Side-chain swaps in a minibinder against a DUF721 domain-containing protein

The starting design was a 93-residue minibinder that lay against its target, a DUF721 domain-containing protein, mainly through its first two helices. Every structure and binding outcome described here was computed rather than measured.

Target sequence: MRICYFILKSMKLHLSEQKKILFIKTSVWNSIKNIFQVKKDLDISKYLISIKILENKVIIRTNKPIFNSEAILLEDEIKGEINQKLKKAEIDFEFELIYK

Starting design: SEEEEEELVDKLFDVLFRMLEKIEEELDEEDAEEIQNRLGFGFMDALEKAEKLDVKEILEYFKEYLDKNNPRKDHDNRYYQDELIKELEKLNQ

Backbone model:
């Protein structure tokens, strides 16, 4: 799992709330895309409408409802990959994935 | 030159975040979030792919991402992405 040296260095030296939020959103979306590519051989890039963070909730809106049910089935693997990325950046963030 | 790299990365993020703030001020929440996500994810993807901290290389990857990951062309706000590219190019000057 690849996280850019420049990004990690910036996060560790000059962490801001805006960088943290962007890193979390990026980690979530990249993890979802990767798990679907690996497990379903499916490129889901075009399904994303938006990712929003409200407190401990990561709200993922898509334009394809059947994706949401498939993502729920893969939730443990998706969360595992997200948590690995957050751990590398030393981010403590407990969250719930909500698909809409 | 490590200090110079740190400063450049911070400047790149500052340019991005100023554009994201402008978008939030000028568009309603849903439209702003879609555009902010596309620009932010593209920016992070470009930084991840760059072999060197080189603004020109980062911009090439960023433009490639935006071309490839625009599944809803009727919701794409070309103005903000062009303005962000222009502001990022100033850091190569």
């Amino acid at each position: 799992m690849r996280i850019c040296y420049f990004i990690l260095k910036s996060m560790k030296l000059h962490l801001s709330e805006q960088k943290k939020i962007l890193f979390i959103k990026t980690s979530v979306w990249n993890s979802i895309k990767n798990i679907f590519q690996v497990k379903k051989d499916l490129d889901i890039s075009k399904y994303l409408i938006s990712i929003k963070i409200l407190e401990n909730k990561v709200i993922i809106r898509t334009n394809k409802p059947i994706f949401n049910s498939e993502a729920i089935l893969l939730e443990d693997e998706i969360k595992g990959e997200i948590n690995q990325k957050l751990k590398k950046a030393e981010i403590d963030f407990e969250f719930e994935l909500i698909y809409k | 030159s490590e200090e110079e790299e740190e400063e450049l990365v911070d400047k790149l993020f500052d340019v991005l975040f100023r554009m994201l703030e402008k978008i939030e001020e000028e568009l309603d929440e849903e439209d702003a979030e879609e555009i902010q996500n596309r620009l932010g994810f593209g920016f992070m993807d470009a930084l991840e792919k760059a072999e060197k901290l080189d603004v020109k290389e980062i911009l090439e990857y960023f433009k490639e991402y935006l071309d490839k990951n625009n599944p809803r062309k009727d919701h794409d706000n070309r103005y903000y992405q062009d303005e962000l590219i222009k502001e990022l190019e100033k850091l190569n000057q």

On helix 1, binder E6 and D10 formed salt bridges with target K9 and K19, while binder F13 and F17 also rested against that second lysine. On helix 2, binder F41 sat among target K25, T26, W29 and I51, and binder M44 met target I7, L22, F23 and T26. Binder E29, E33, E34 and N37 lined the target strand from I49 to K52. All swaps were in the binder, each variant being built from and compared with the best design so far.

1. Predicted binding by the E6R/F41V variant fell far below that of the starting design. R6 gave up the salt bridge to target K9 and hydrogen-bonded to target H14. V41 reached only target W29, suggesting that valine was too small for the site. Either swap could have been responsible.

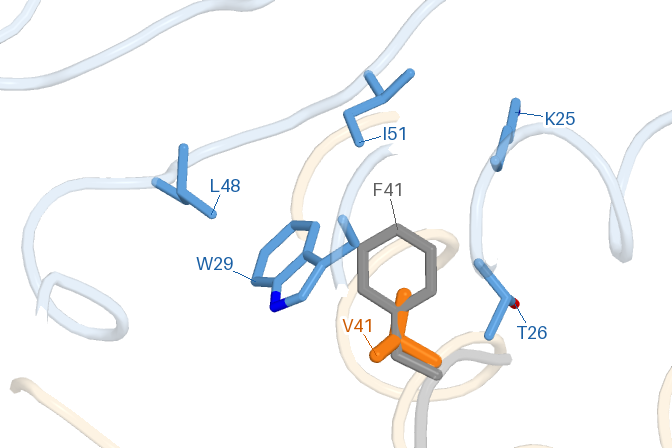
F41V with target K25, T26, W29 and I51, showing the old side chain in gray, the new in orange and target residues in blue. In every panel, a dashed line is a polar contact in that particular model; the text follows the consensus of the predictions, so the two can differ.

2. The E34S/E51P variant was predicted to bind better, and both swaps were carried forward. Where E34 had leaned on target I49, the shorter serine hydrogen-bonded to that residue's backbone, a plausible fit for a strand edge. P51, in a loop, only grazed target R2, though proline may have stiffened the loop. Binder E2 and E6 also gained hydrogen bonds to target Y5. Neither swap could be credited alone.

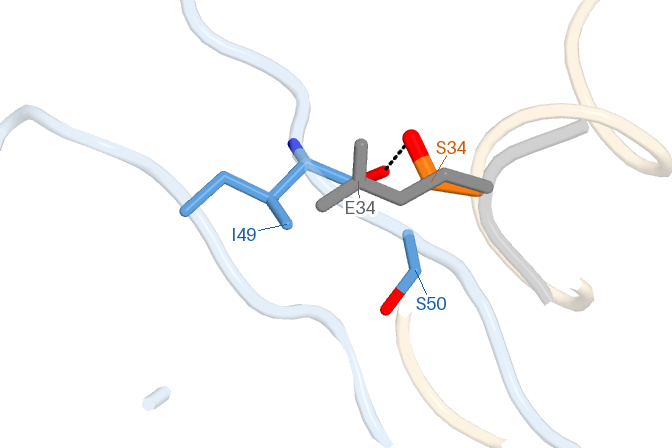
E34S beside target I49 and S50.

3. Were the binder to take on R38Q, L47H and A50S, the expected result would be a large loss of binding. L47 and A50 had made backbone hydrogen bonds to target R2, and binder R38 had brushed target L48. None of the replacements held a lasting contact, and helix 1 lost its bonds to target Y5. Which loss mattered was unclear.

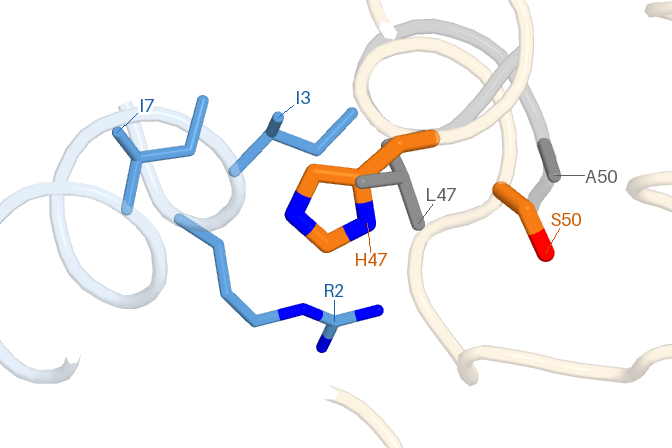
L47H and A50S with target R2, I3 and I7.

4. G40K with L53V was expected to weaken the complex greatly. K40 placed a positive charge near target K25, and binder E33 lost its salt bridge to that lysine along with its contacts on the target strand. V53 still touched target F6, so charge repulsion seemed the likelier cause.

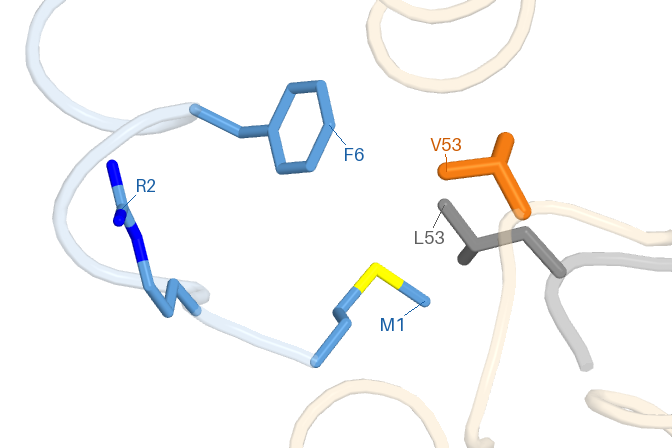
L53V with target M1, R2 and F6.

5. Modelled binding by the E33S/L53E variant trailed that of the best design so far. S33 still touched target K52 but, short and uncharged, could not keep the salt bridge to target K25. Binder E53 stayed against target F6 and paired with target R2, a gain that apparently did not compensate.

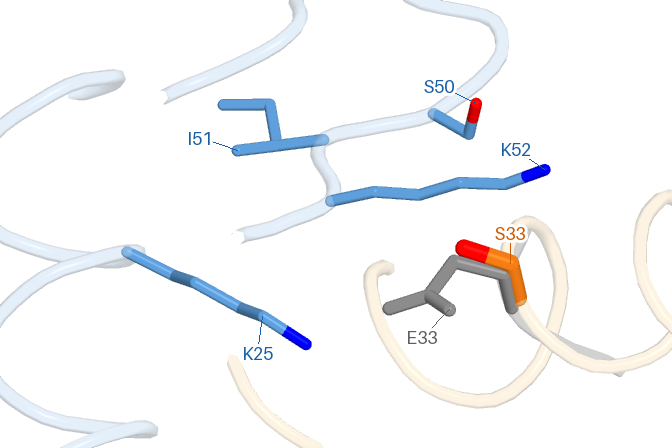
E33S with target K25, S50 and K52.

6. The D10E/L47R/E48D variant was predicted to bind about equally well and was not kept. E10 preserved the salt bridge to target K19. Binder R47 and D48 let go of target R2 and I3, and the bonds to target Y5 disappeared. These contacts thus seemed dispensable, which shifted suspicion in variant 3 toward R38Q or A50S.

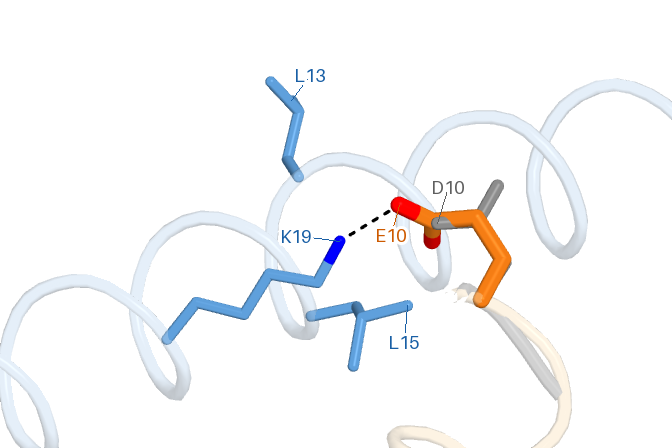
D10E with target L13, L15 and K19.

7. Adopting D10E and E48F left computed binding essentially unchanged, and neither swap was retained. E10 again paired with target K19 and also reached target S10 and H14. F48 traded hydrogen bonds to the backbone of target R2 and I3 for nonpolar contact with target C4 and I7. Gains and losses may have cancelled.

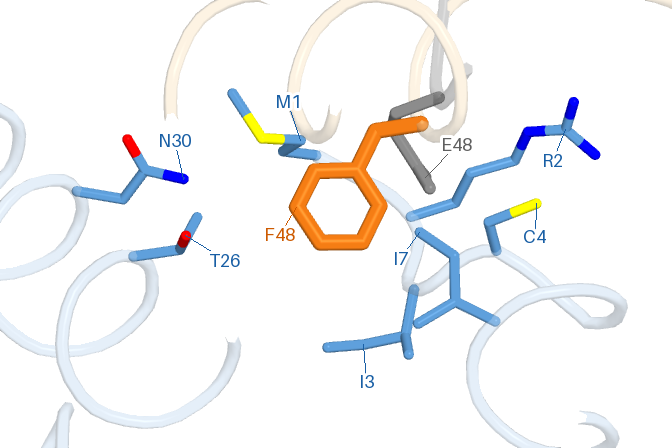
E48F with target R2, I3, C4 and I7.

8. D14P, S34L and L47F together were expected to weaken the complex sharply. L34 touched target I49 without the hydrogen bond, and F47 kept contact with target I3 but lost the bond to target R2. P14 met target L15, yet proline lacks the amide hydrogen a helix needs. It may have distorted helix 1, where D10 lost its salt bridge to target K19.

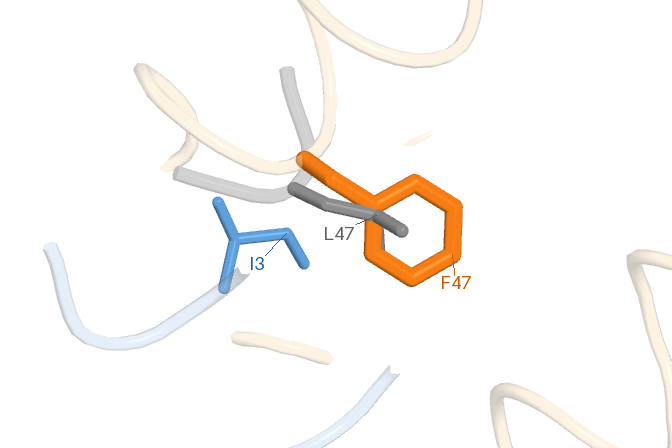
L47F beside target I3.

9. Predicted binding by the F17Y/E29Y/M44D variant lagged far behind that of the best design so far. It could not be placed reliably on the target, so only the old contacts offered clues. M44D put a charge where methionine had met a largely nonpolar patch, E29Y removed the partner of target K52, and F17Y added a hydroxyl to a ring that had lain against target Q18, K19 and L22.

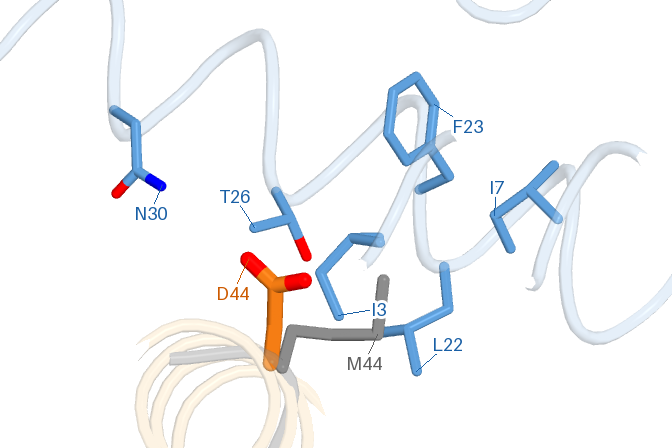
M44D, overlaid on the earlier design's pose, with target I3, L22, F23 and T26.

10. The L53I/N92E variant bound about as well in the prediction and was set aside. Isoleucine, similar to leucine in size and hydrophobicity, kept the contacts with target R2 and F6. Binder position 92, on helix 4, had no stable contact before or after.

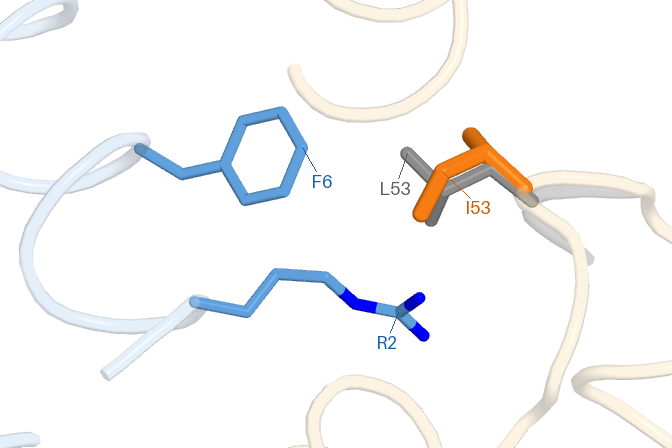
L53I with target R2 and F6.

11. With S34M, Q36K and D82E, the expected result was no real change in binding, and the swaps were dropped. M34 only skimmed target I49 and S50, so the serine's hydrogen bond appeared not to be essential. Binder K36 came near the like charge of target K25 with no evident net cost, and binder E82 did not engage the target.

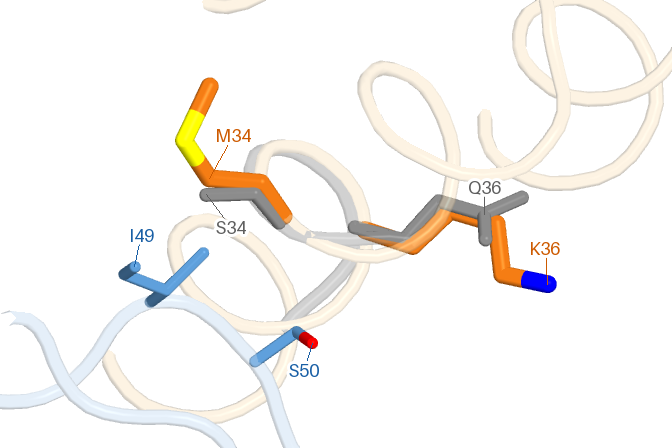
S34M and Q36K with target I49 and S50.

12. F13H, N37Y and L47V were predicted to weaken the complex severely. No dependable binding geometry emerged. Binder N37 had hydrogen-bonded to the backbone of target I51, a role that bulky tyrosine might fill poorly. The other swaps altered residues that had touched target K19, R2 and I3, so the cause remained unresolved.

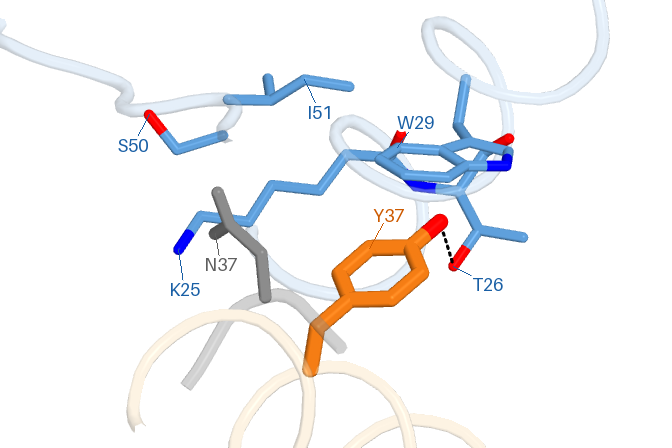
N37Y with target K25, W29, S50 and I51.

13. Computed binding by the E6W/F41Q/L53G variant fell far short of the best design so far. The binder shifted on the target. W6 lost the salt bridge to target K9, and G53 had no side chain to offer target R2 and F6. Q41 hydrogen-bonded to target T26 but gave up the ring's other contacts. As in variant 1, binder E6 and F41 were replaced together, leaving their roles entangled.

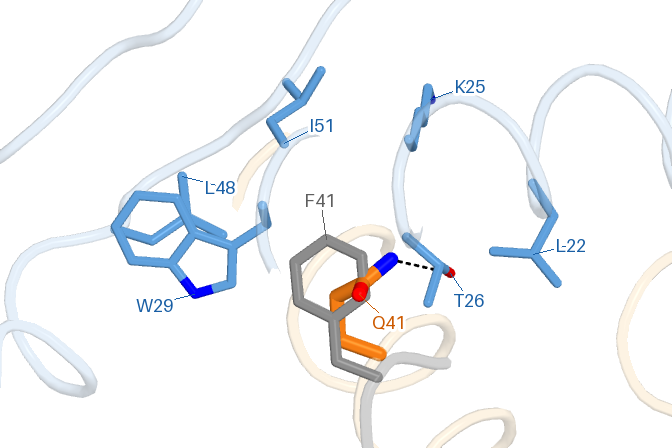
F41Q with target K25, T26, W29, L48 and I51.

14. The E33W/S34V/R38L variant was modelled as binding much worse. W33 spread over target S50, K52 and R61 but forfeited the salt bridge to target K25. V34 touched target I49 without a hydrogen bond, and binder L38 found no stable partner. This stretch of helix 2 seemed poorly served by an all-hydrophobic set of replacements.

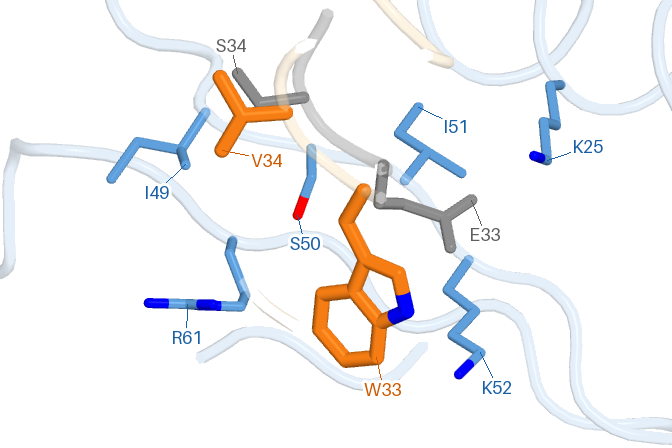
E33W and S34V with target K25, I49, S50, K52 and R61.

15. Were the binder to carry E33K and S34P, a large loss of binding would be expected. Its position on the target was too uncertain to assign contacts. E33K reversed a charge lying near target K25 and K52, while S34P removed a hydroxyl and put proline into helix 2. Repulsion and helix distortion were both plausible.

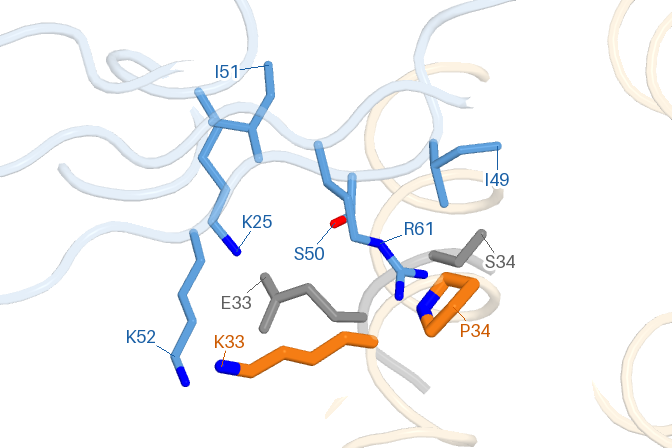
E33K and S34P with target K25, I49 and K52.

16. F13Y, R38H and L59V were expected to strengthen the complex, and all were kept. H38 lay against target L48 and hydrogen-bonded to its backbone, where arginine had made only glancing contact. Y13 stayed on target K19. V59 had no steady contact, but farther along helix 3, D67 and N69 gained hydrogen bonds to target K46 and K33. The wider interface may explain the gain, though no swap was tested alone.

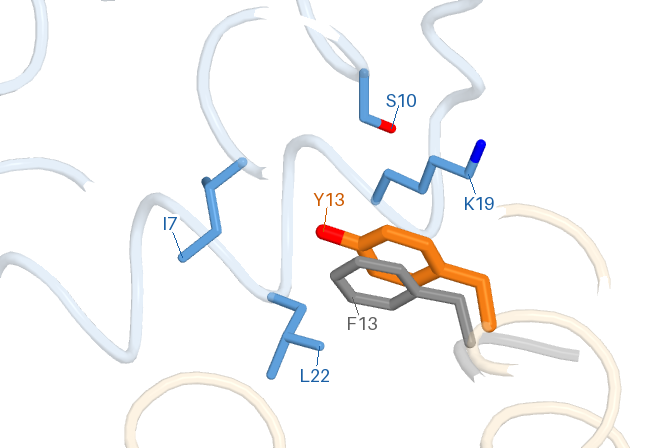
F13Y with target I7, S10, K19 and L22.

Variant 16 was the best design overall. It carried F13Y, E34S, R38H, E51P and L59V and was predicted to bind far better than the starting design, with a confidently modelled interface.

Final design: SEEEEEELVDKLYDVLFRMLEKIEEELDEEDAESIQNHLGFGFMDALEKAPKLDVKEIVEYFKEYLDKNNPRKDHDNRYYQDELIKELEKLNQ

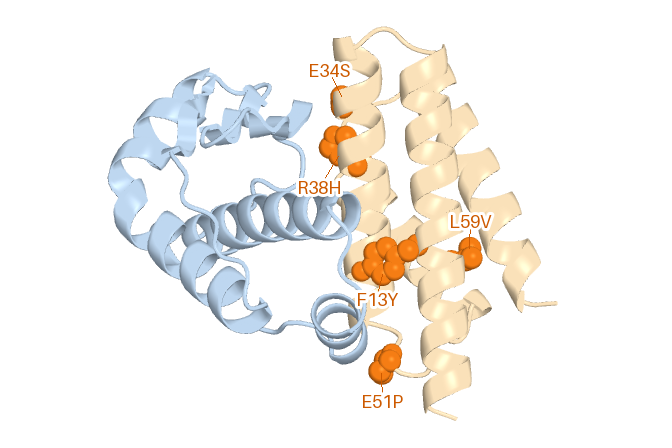
The whole final complex, with the target pale blue, the binder pale orange and side chains that differ from the start as orange spheres.

The predictions favored a binder with large nonpolar side chains, F41 and M44, over the target surface around L22, F23, T26 and W29, and aromatic rings at binder positions 13 and 17 against target K19. Acidic binder residues at 6, 29 and 33 paired with target K9, K52 and K25. Compact polar residues, S34, N37 and H38, bonded to the backbone of target I49, I51 and L48, although methionine was tolerated at 34. Binder positions 10 and 48 accepted some variation, and position 53 took leucine or isoleucine.

Because swaps came in groups, the cautions are inferences. The predictions disfavored small or polar residues at binder positions 41 and 44, loss of the acid at 6 or 33, lysine at 40, a bulky ring at 37, and proline within either interface helix.